# Nanobody mutants against a Micromonosporaceae acyl carrier protein

Target, acyl carrier protein from Micromonosporaceae: MSTDLQTMVRDRIAQVLTDVTPAELDMSADLADQYGLTSLNKVLLVMSVCDESGVDVAHFTEQDVAAVRSGDDLVTALTAHQGAVA

Starting nanobody, numbered sequentially along the chain: QVQLQESGGGLVQPGGSLRLSCAASGTLASIQLLGWYRQAPGKERELVASIWSSGTALYAESVEGRFTISRDNVKNTLYLQMNSLKPEDTAMYYCRDLSGNSWGQGTQVTVSS

A model of the two together, with the target as the first chain:
Amino acid sequence: MSTDLQTMVRDRIAQVLTDVTPAELDMSADLADQYGLTSLNKVLLVMSVCDESGVDVAHFTEQDVAAVRSGDDLVTALTAHQGAVA
Amino acid sequence: QVQLQESGGGLVQPGGSLRLSCAASGTLASIQLLGWYRQAPGKERELVASIWSSGTALYAESVEGRFTISRDNVKNTLYLQMNSLKPEDTAMYYCRDLSGNSWGQGTQVTVSS
């Protein structure tokens, strides 16, 4: 799992969340339960990390987005799609 | 590449309603995730509503309960029904294919007494 990808995801999550720094963020915590991430803001988060990593957001299905609950989940999902750059 | 064109904006009093339309030149049904953004003067664009091809709709807290996003794949059109409009809803409204890069040119909504 790429350290650059984990760092980028951590930074983007902290940008969407208003009350946590990247260093404070628990990448294993449920983002909705622990940090109040809304469903709409999760869509924005996915779009942001796809744009930064070069992953085509069209590869994320509704179910793929729903399955992302933590920062670690998002890193895993991005890693799975990195070979699918359009 | 899908081309998007918004319409339905205008001037309305607080508490009023407007329905925005976004006509697509391509097949709307093939677009997995569509949304409406708005941009007030001097502000960044913000996503206010999105809708999956399944019909699942998501809303920003500032508009939930007042705005309804929908799509009509037969008419190839995305809609935003805006009820109980407030002055802070004043903005240029844009539709977007969130699974790609396509944006509309925008339609102005002005809520003023």

All structures and binding effects described here were computed rather than measured.

## Leucine 58 to tryptophan

Changing the nanobody's leucine 58 to tryptophan gave a mutant predicted to bind far more loosely than the starting design. In CDR2, Leu58 had rested against target Ser39 and Leu40, whereas the mutant could not be placed reliably. The indole may have been too bulky for this helical surface.

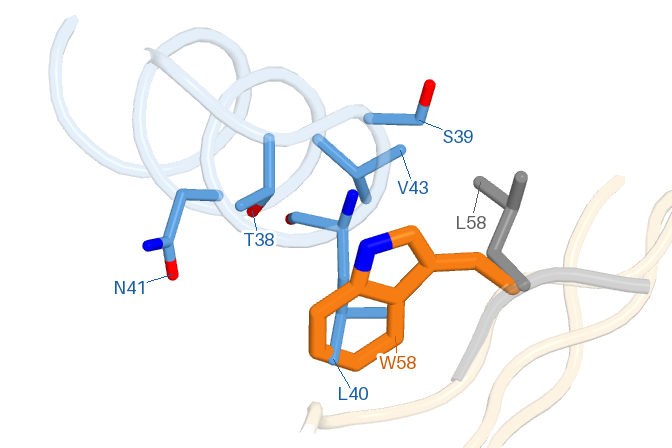
Leucine 58 to tryptophan, overlaid on the earlier pose near target Ser39 and Leu40, with the old side chain gray, the new orange and target residues blue. In every panel, a dashed line is a polar contact in that particular model; only those that persist from model to model count as bonds in the text.

## Tryptophan 52 to lysine, arginine 96 to leucine

Tryptophan 52 to lysine with arginine 96 to leucine made for a much worse predicted binder. Trp52 in CDR2 had covered target Thr61, Glu62 and Val65, while Arg96 in CDR3 had only grazed target Met47. No dependable pose emerged. Losing the broad ring was the likelier cause, although the edits were not separated.

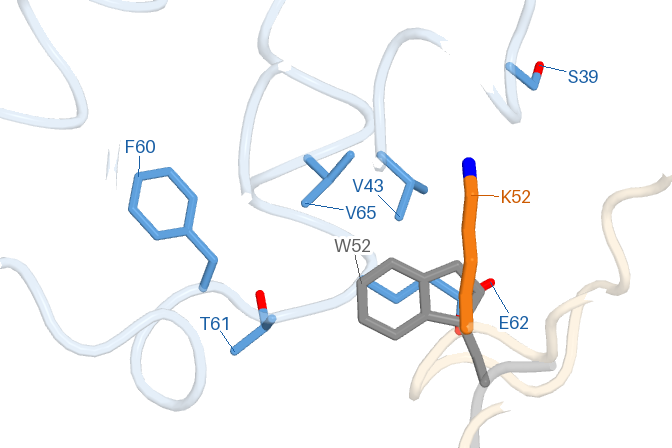
Tryptophan 52 to lysine, overlaid on the earlier pose near target Thr61, Glu62 and Val65.

## Glutamine 32 to tyrosine, tryptophan 52 to arginine

With glutamine 32 to tyrosine and tryptophan 52 to arginine, the nanobody was expected to fall far short of the running best. Gln32 in CDR1 had hydrogen-bonded to the backbone of target Ala58 and Phe60, so two interface residues were replaced at once. The binding position became uncertain, even though arginine could in principle pair with target Glu62.

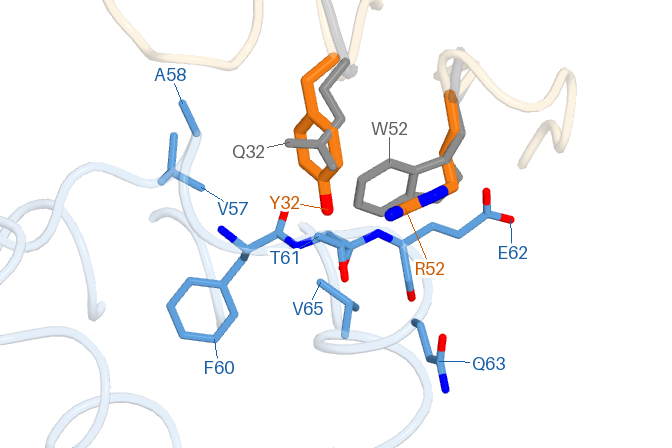
Glutamine 32 to tyrosine and tryptophan 52 to arginine, overlaid on the earlier pose near target Ala58, Phe60 and Glu62.

## Leucine 58 to valine

The predicted effect of leucine 58 to valine was detrimental. Valine still met target Ser39 and Leu40, so no lost contact explained the decline. Its shorter, beta-branched side chain may have fitted less closely.

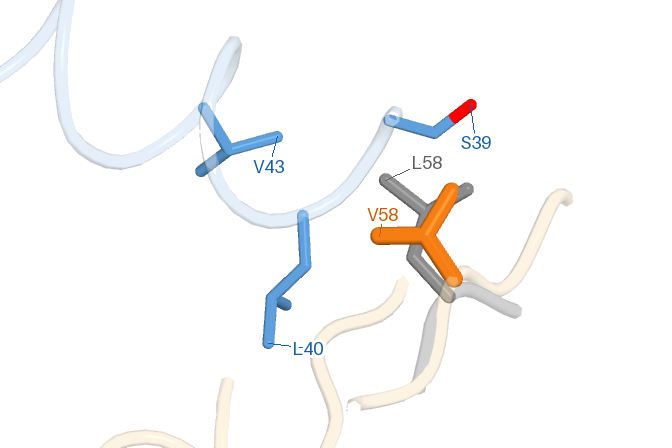
Leucine 58 to valine beside target Ser39 and Leu40.

## Leucine 58 to isoleucine, glycine 100 to leucine

Leucine 58 to isoleucine with glycine 100 to leucine probably loosened binding, according to the prediction. Ile58 retained target Ser39 and Leu40. In CDR3, Gly100 had brushed target Val57, but Leu100 found no lasting partner. Either beta-branching at 58 or lost loop flexibility at 100 could have been responsible.

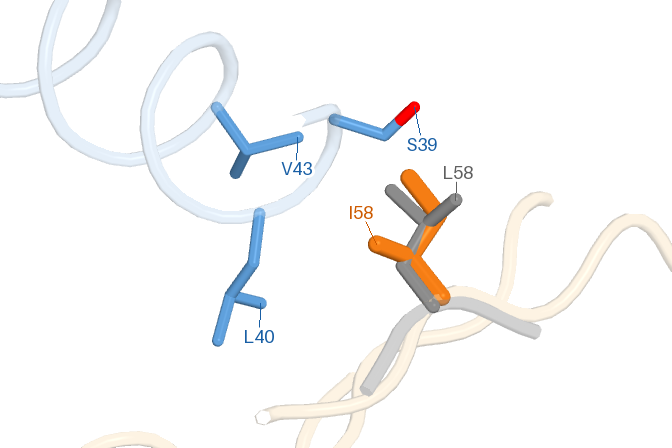
Leucine 58 to isoleucine beside target Ser39 and Leu40.

## Tryptophan 52 to asparagine, leucine 98 to methionine

Against the target, tryptophan 52 to asparagine with leucine 98 to methionine produced a far poorer modelled binder, with no trustworthy pose. Leu98 in CDR3 had lain against target Met47. Methionine preserved its hydrophobic character, so suspicion fell mainly on the small, polar replacement for Trp52.

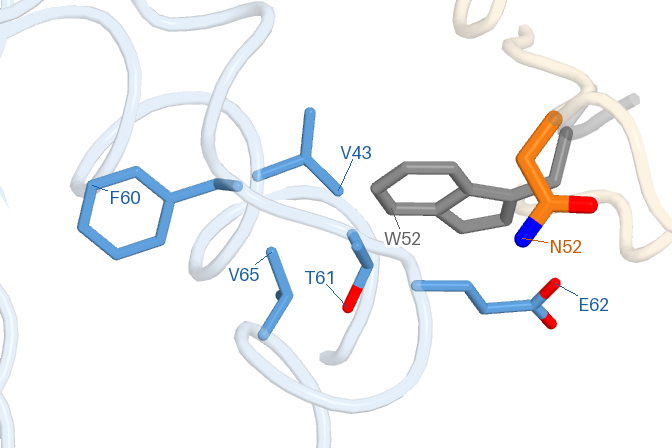
Tryptophan 52 to asparagine, overlaid on the earlier pose near target Thr61, Glu62 and Val65.

## Glutamine 32 to threonine, arginine 96 to tyrosine

Carrying glutamine 32 to threonine and arginine 96 to tyrosine, the nanobody was predicted to underperform the running best. Thr32 lost the backbone hydrogen bonds and merely skimmed target Phe60, perhaps because its hydroxyl lacked the reach. Tyr96 remained as peripheral to target Met47 as arginine had been.

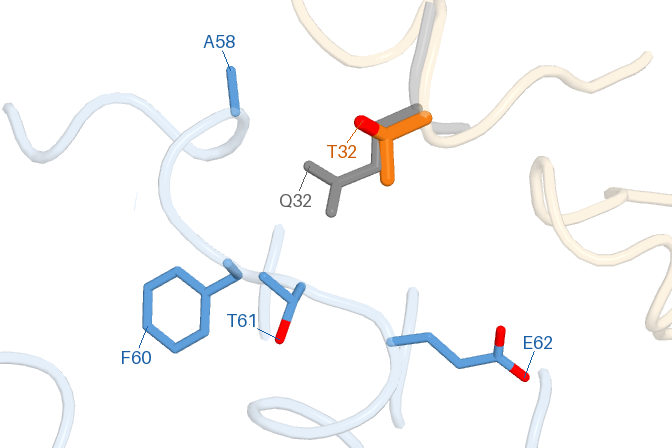
Glutamine 32 to threonine near target Ala58 and Phe60.

## Serine 54 to tryptophan

Serine 54 to tryptophan had an unfavorable effect on computed binding. This CDR2 edit exchanged a hydrogen bond to target Glu62 for packing against Thr61, Glu62 and Val65, while the nanobody's Trp52 lost its hold on the first two. Gln32 moved one hydrogen bond from target Ala58 to Val57 and packed against Ala58, and nanobody Leu33 reached target Val43. The two tryptophans apparently competed for one surface. The starting design remained the running best.

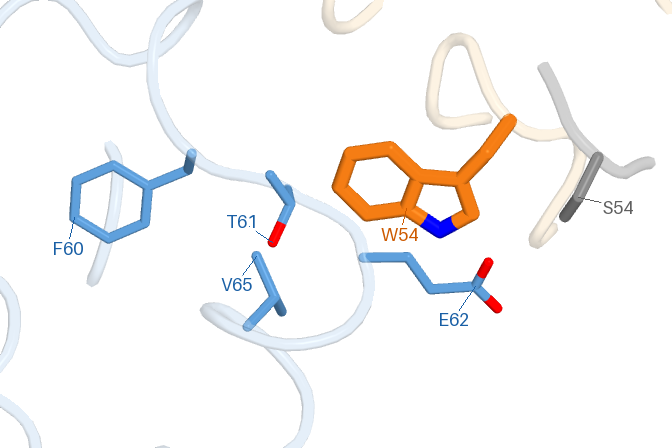
Serine 54 to tryptophan beside target Thr61, Glu62 and Val65.

## Arginine 96 to valine, serine 99 to threonine

Arginine 96 to valine with serine 99 to threonine was predicted to bind more tightly, and both edits were carried forward. Val96 gave up the marginal contact with target Met47. In CDR3, Ser99 had hovered near target Asp56, Val57 and Ala58, whereas Thr99 settled against Ala58. The added methyl group plausibly helped, but a contribution from Val96 could not be excluded.

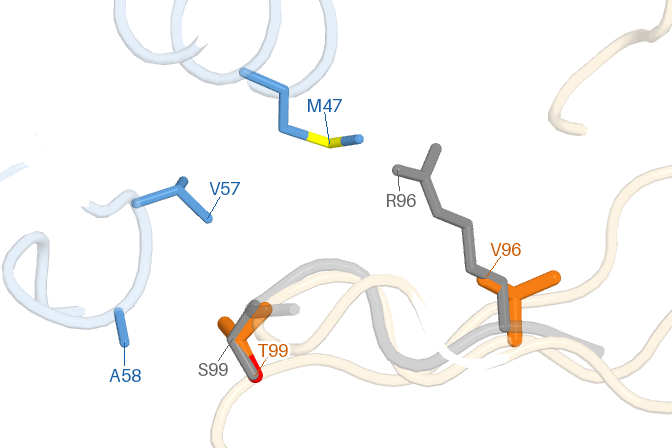
Arginine 96 to valine and serine 99 to threonine near target Met47, Val57 and Ala58.

## Glutamine 32 to leucine, threonine 99 to phenylalanine

Glutamine 32 to leucine with threonine 99 to phenylalanine made for a better predicted binder, which became the running best. Phe99 extended the contact from target Ala58 alone to Met47, Val57 and Phe60 as well, a nonpolar patch suited to an aromatic ring. Nanobody Leu33 also engaged target Val43. Leu32 surrendered the remaining hydrogen bond to target Ala58 and only grazed Phe60, Thr61 and Glu62, making Phe99 the likelier source of the gain.

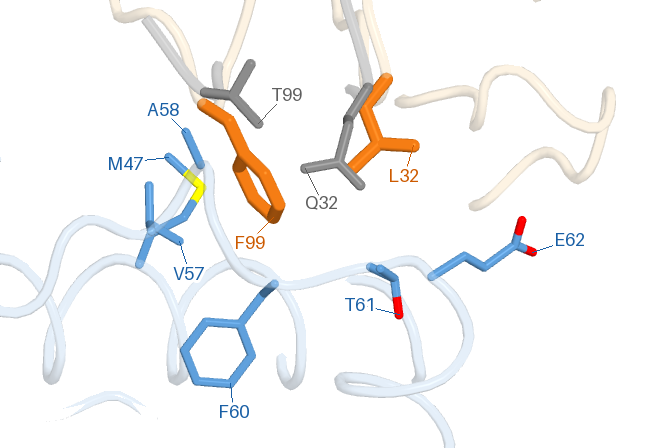
Glutamine 32 to leucine and threonine 99 to phenylalanine near target Met47, Val57, Ala58 and Phe60.

## Leucine 58 to valine, tyrosine 59 to lysine

With leucine 58 to valine and tyrosine 59 to lysine included, the nanobody was expected to trail the running best by a wide margin. The contacts offered no explanation: Val58 still met target Ser39 and Leu40, and CDR2 position 59 stayed at the fringe of Leu40. Valine alone had been less costly in the starting design, hinting that lysine added a penalty.

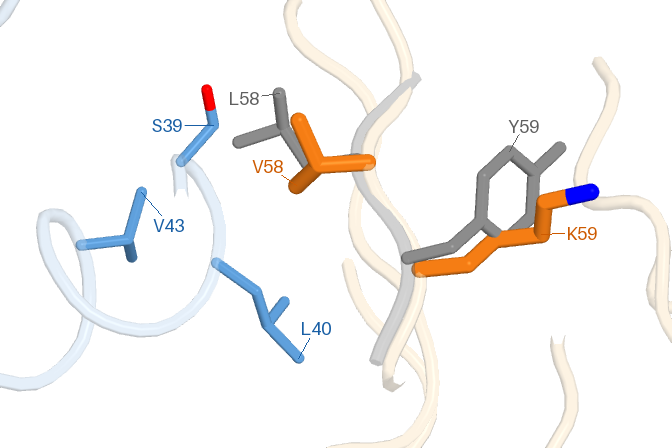
Leucine 58 to valine and tyrosine 59 to lysine near target Ser39 and Leu40.

## Tryptophan 52 to tyrosine

The effect of tryptophan 52 to tyrosine on predicted binding was neutral, and the edit was not retained. Tyrosine kept the packing against target Glu62 but not Thr61 or Val65. A ring bearing a polar group seemed sufficient despite the smaller footprint.

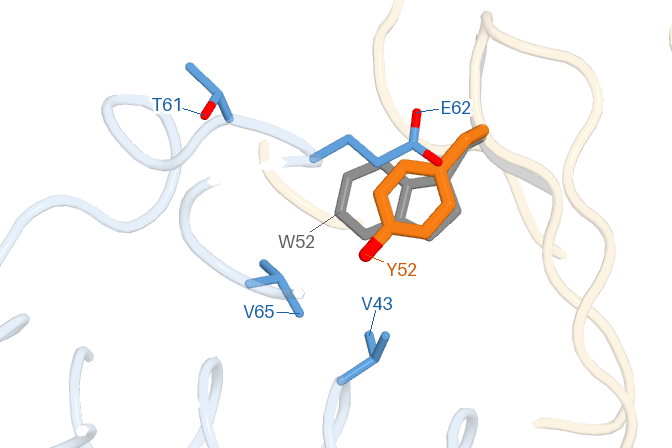
Tryptophan 52 to tyrosine near target Thr61, Glu62 and Val65.

## Tryptophan 52 to phenylalanine, phenylalanine 99 to serine

Tryptophan 52 to phenylalanine with phenylalanine 99 to serine was modelled as much looser than the running best. Phe52 kept target Glu62 and Val65 and exchanged Thr61 for Val43. Ser99 made only glancing contact with target Asp56, Val57 and Ala58, abandoning the nonpolar patch, which looked like the greater loss.

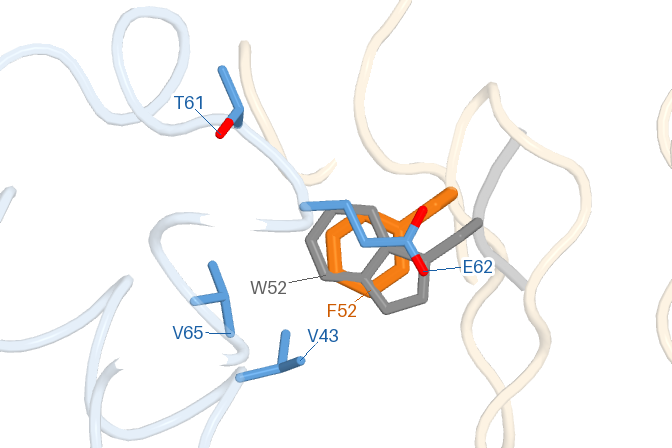
Tryptophan 52 to phenylalanine near target Val43, Glu62 and Val65.

## Phenylalanine 99 to serine

On its own, phenylalanine 99 to serine made for a far worse predicted binder. Serine packed against target Ala58 but no longer reached Met47, Val57 or Phe60. This mutant isolated the importance of Phe99, whose ring presumably shielded that hydrophobic surface from water.

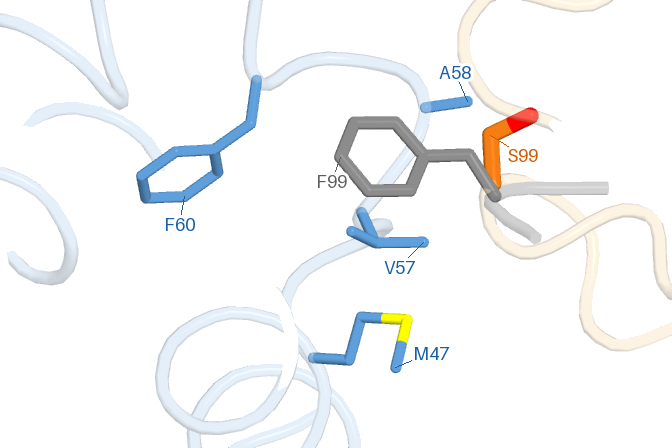
Phenylalanine 99 to serine near target Met47, Val57, Ala58 and Phe60.

## Tyrosine 59 to leucine

With tyrosine 59 to leucine, the nanobody was expected to track the running best closely, and tyrosine was kept. Both side chains lay at the edge of target Leu40, suggesting that the ring contributed little directly.

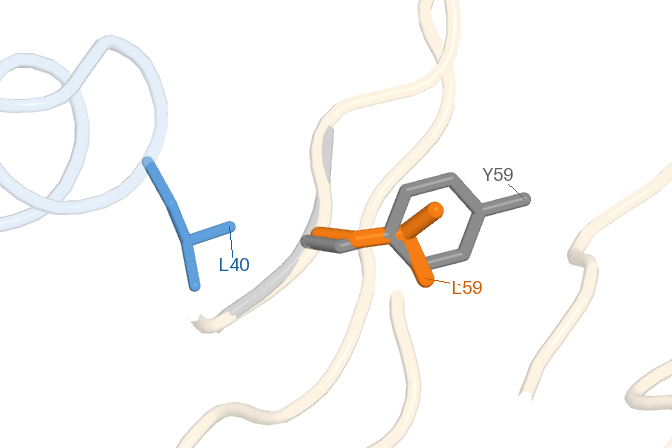
Tyrosine 59 to leucine near target Leu40.

## Leucine 32 to arginine, leucine 58 to asparagine

The combined effect of leucine 32 to arginine and leucine 58 to asparagine was predicted to be neutral, and neither was adopted. Arg32 restored hydrogen bonds to the backbone of target Ala58 and Phe60 and packed against Phe60 and Thr61. Asn58 kept target Ser39 but lost Leu40. A gain at one position may have offset a loss at the other.

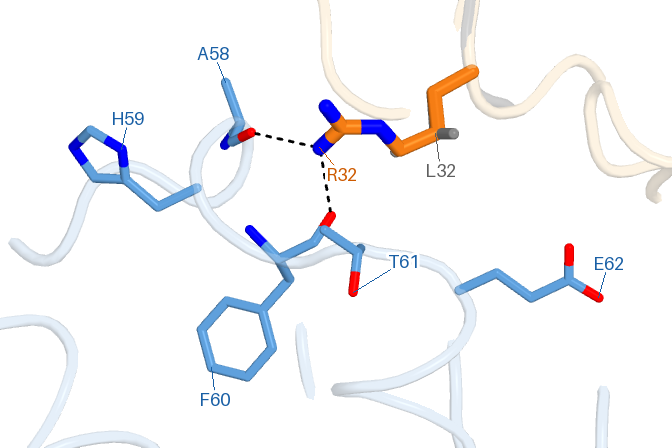
Leucine 32 to arginine beside target Ala58, Phe60 and Thr61.

## Leucine 32 to lysine

Leucine 32 to lysine was predicted to bind more tightly than the running best, and was carried forward. Where leucine had only brushed the target, lysine hydrogen-bonded to the backbone of Ala58 and Phe60. Its long, flexible chain probably brought the amino group within reach of exposed carbonyl oxygens where the target's helix ended.

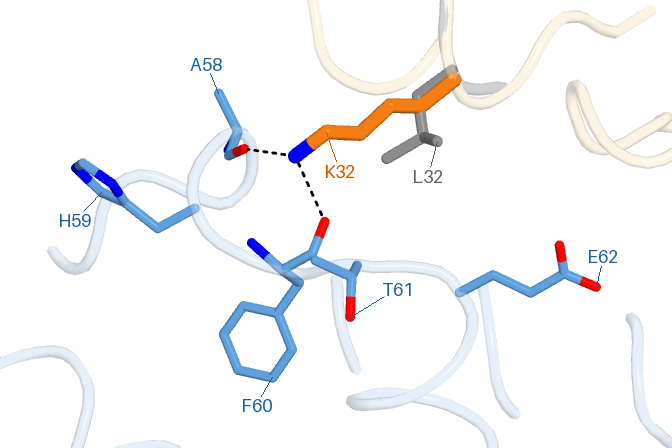
Leucine 32 to lysine beside target Ala58 and Phe60.

## Tryptophan 52 to phenylalanine

Against the target, tryptophan 52 to phenylalanine yielded a worse modelled binder. The ring kept target Glu62 and gained Val43 but lost Thr61 and Val65. Tyrosine had lost the same two without penalty in an earlier background, so those contacts did not explain the difference. Phenylalanine's lack of a polar group beside the glutamate may have mattered.

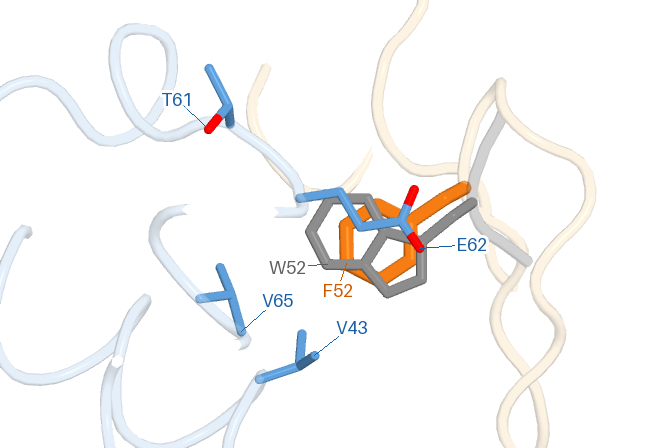
Tryptophan 52 to phenylalanine near target Val43, Thr61, Glu62 and Val65.

## Lysine 32 to leucine, phenylalanine 99 to threonine

With lysine 32 to leucine and phenylalanine 99 to threonine, the nanobody was expected to underperform the running best severely. Leu32 lost the backbone hydrogen bonds, Thr99 retained only target Ala58, and nanobody Leu33 parted from target Val43. The decline agreed with the earlier single edits at both positions.

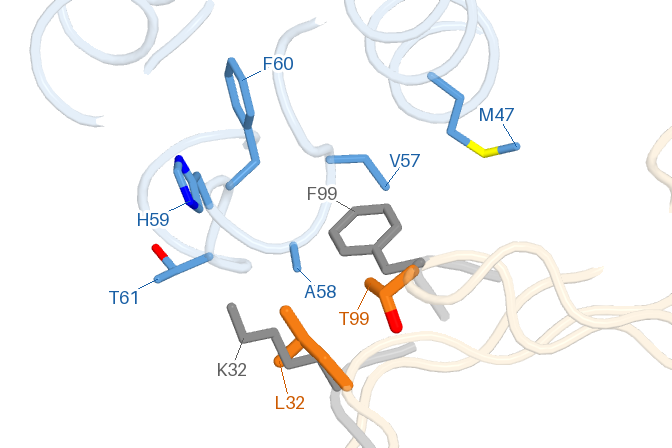
Lysine 32 to leucine and phenylalanine 99 to threonine near target Met47, Val57, Ala58 and Phe60.

## The final design

The best design differed from the start by glutamine 32 to lysine, arginine 96 to valine and serine 99 to phenylalanine. It was predicted to bind far better, with a confidently modelled interface.

Final nanobody: QVQLQESGGGLVQPGGSLRLSCAASGTLASIKLLGWYRQAPGKERELVASIWSSGTALYAESVEGRFTISRDNVKNTLYLQMNSLKPEDTAMYYCVDLFGNSWGQGTQVTVSS

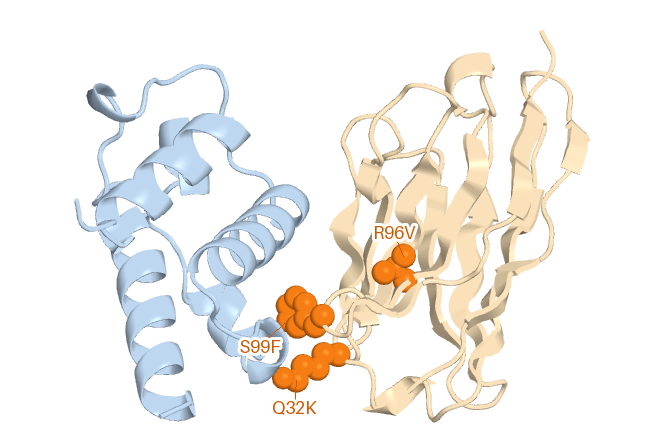
The final complex, with the target pale blue, the nanobody pale orange and side chains differing from the start as orange spheres.

## What the target wants from a binder

The predictions favored a large hydrophobic ring at nanobody position 99, covering target Met47, Val57, Ala58 and Phe60, and a long hydrogen-bond donor such as lysine at 32, reaching the backbone of Ala58 and Phe60. Position 52 did best with tryptophan or tyrosine against target Glu62, which also accepted hydrogen bonds from the nanobody's small hydroxyl residues, Ser54 and Thr56.

Leucine was the preferred residue at 58, against target Ser39 and Leu40. Nanobody Leu33, framework Leu47 and Leu98 completed the hydrophobic contact with target Val43, Leu40 and Leu44, and Met47, respectively, though none was varied alone. Position 96 needed no direct contact, and 59 tolerated leucine.

The predictions disfavored small residues at 99, tryptophan at 54 or 58, valine at 58 and phenylalanine at 52. Non-aromatic residues at 52 and lysine at 59 also looked best avoided, although they were tested only alongside other edits.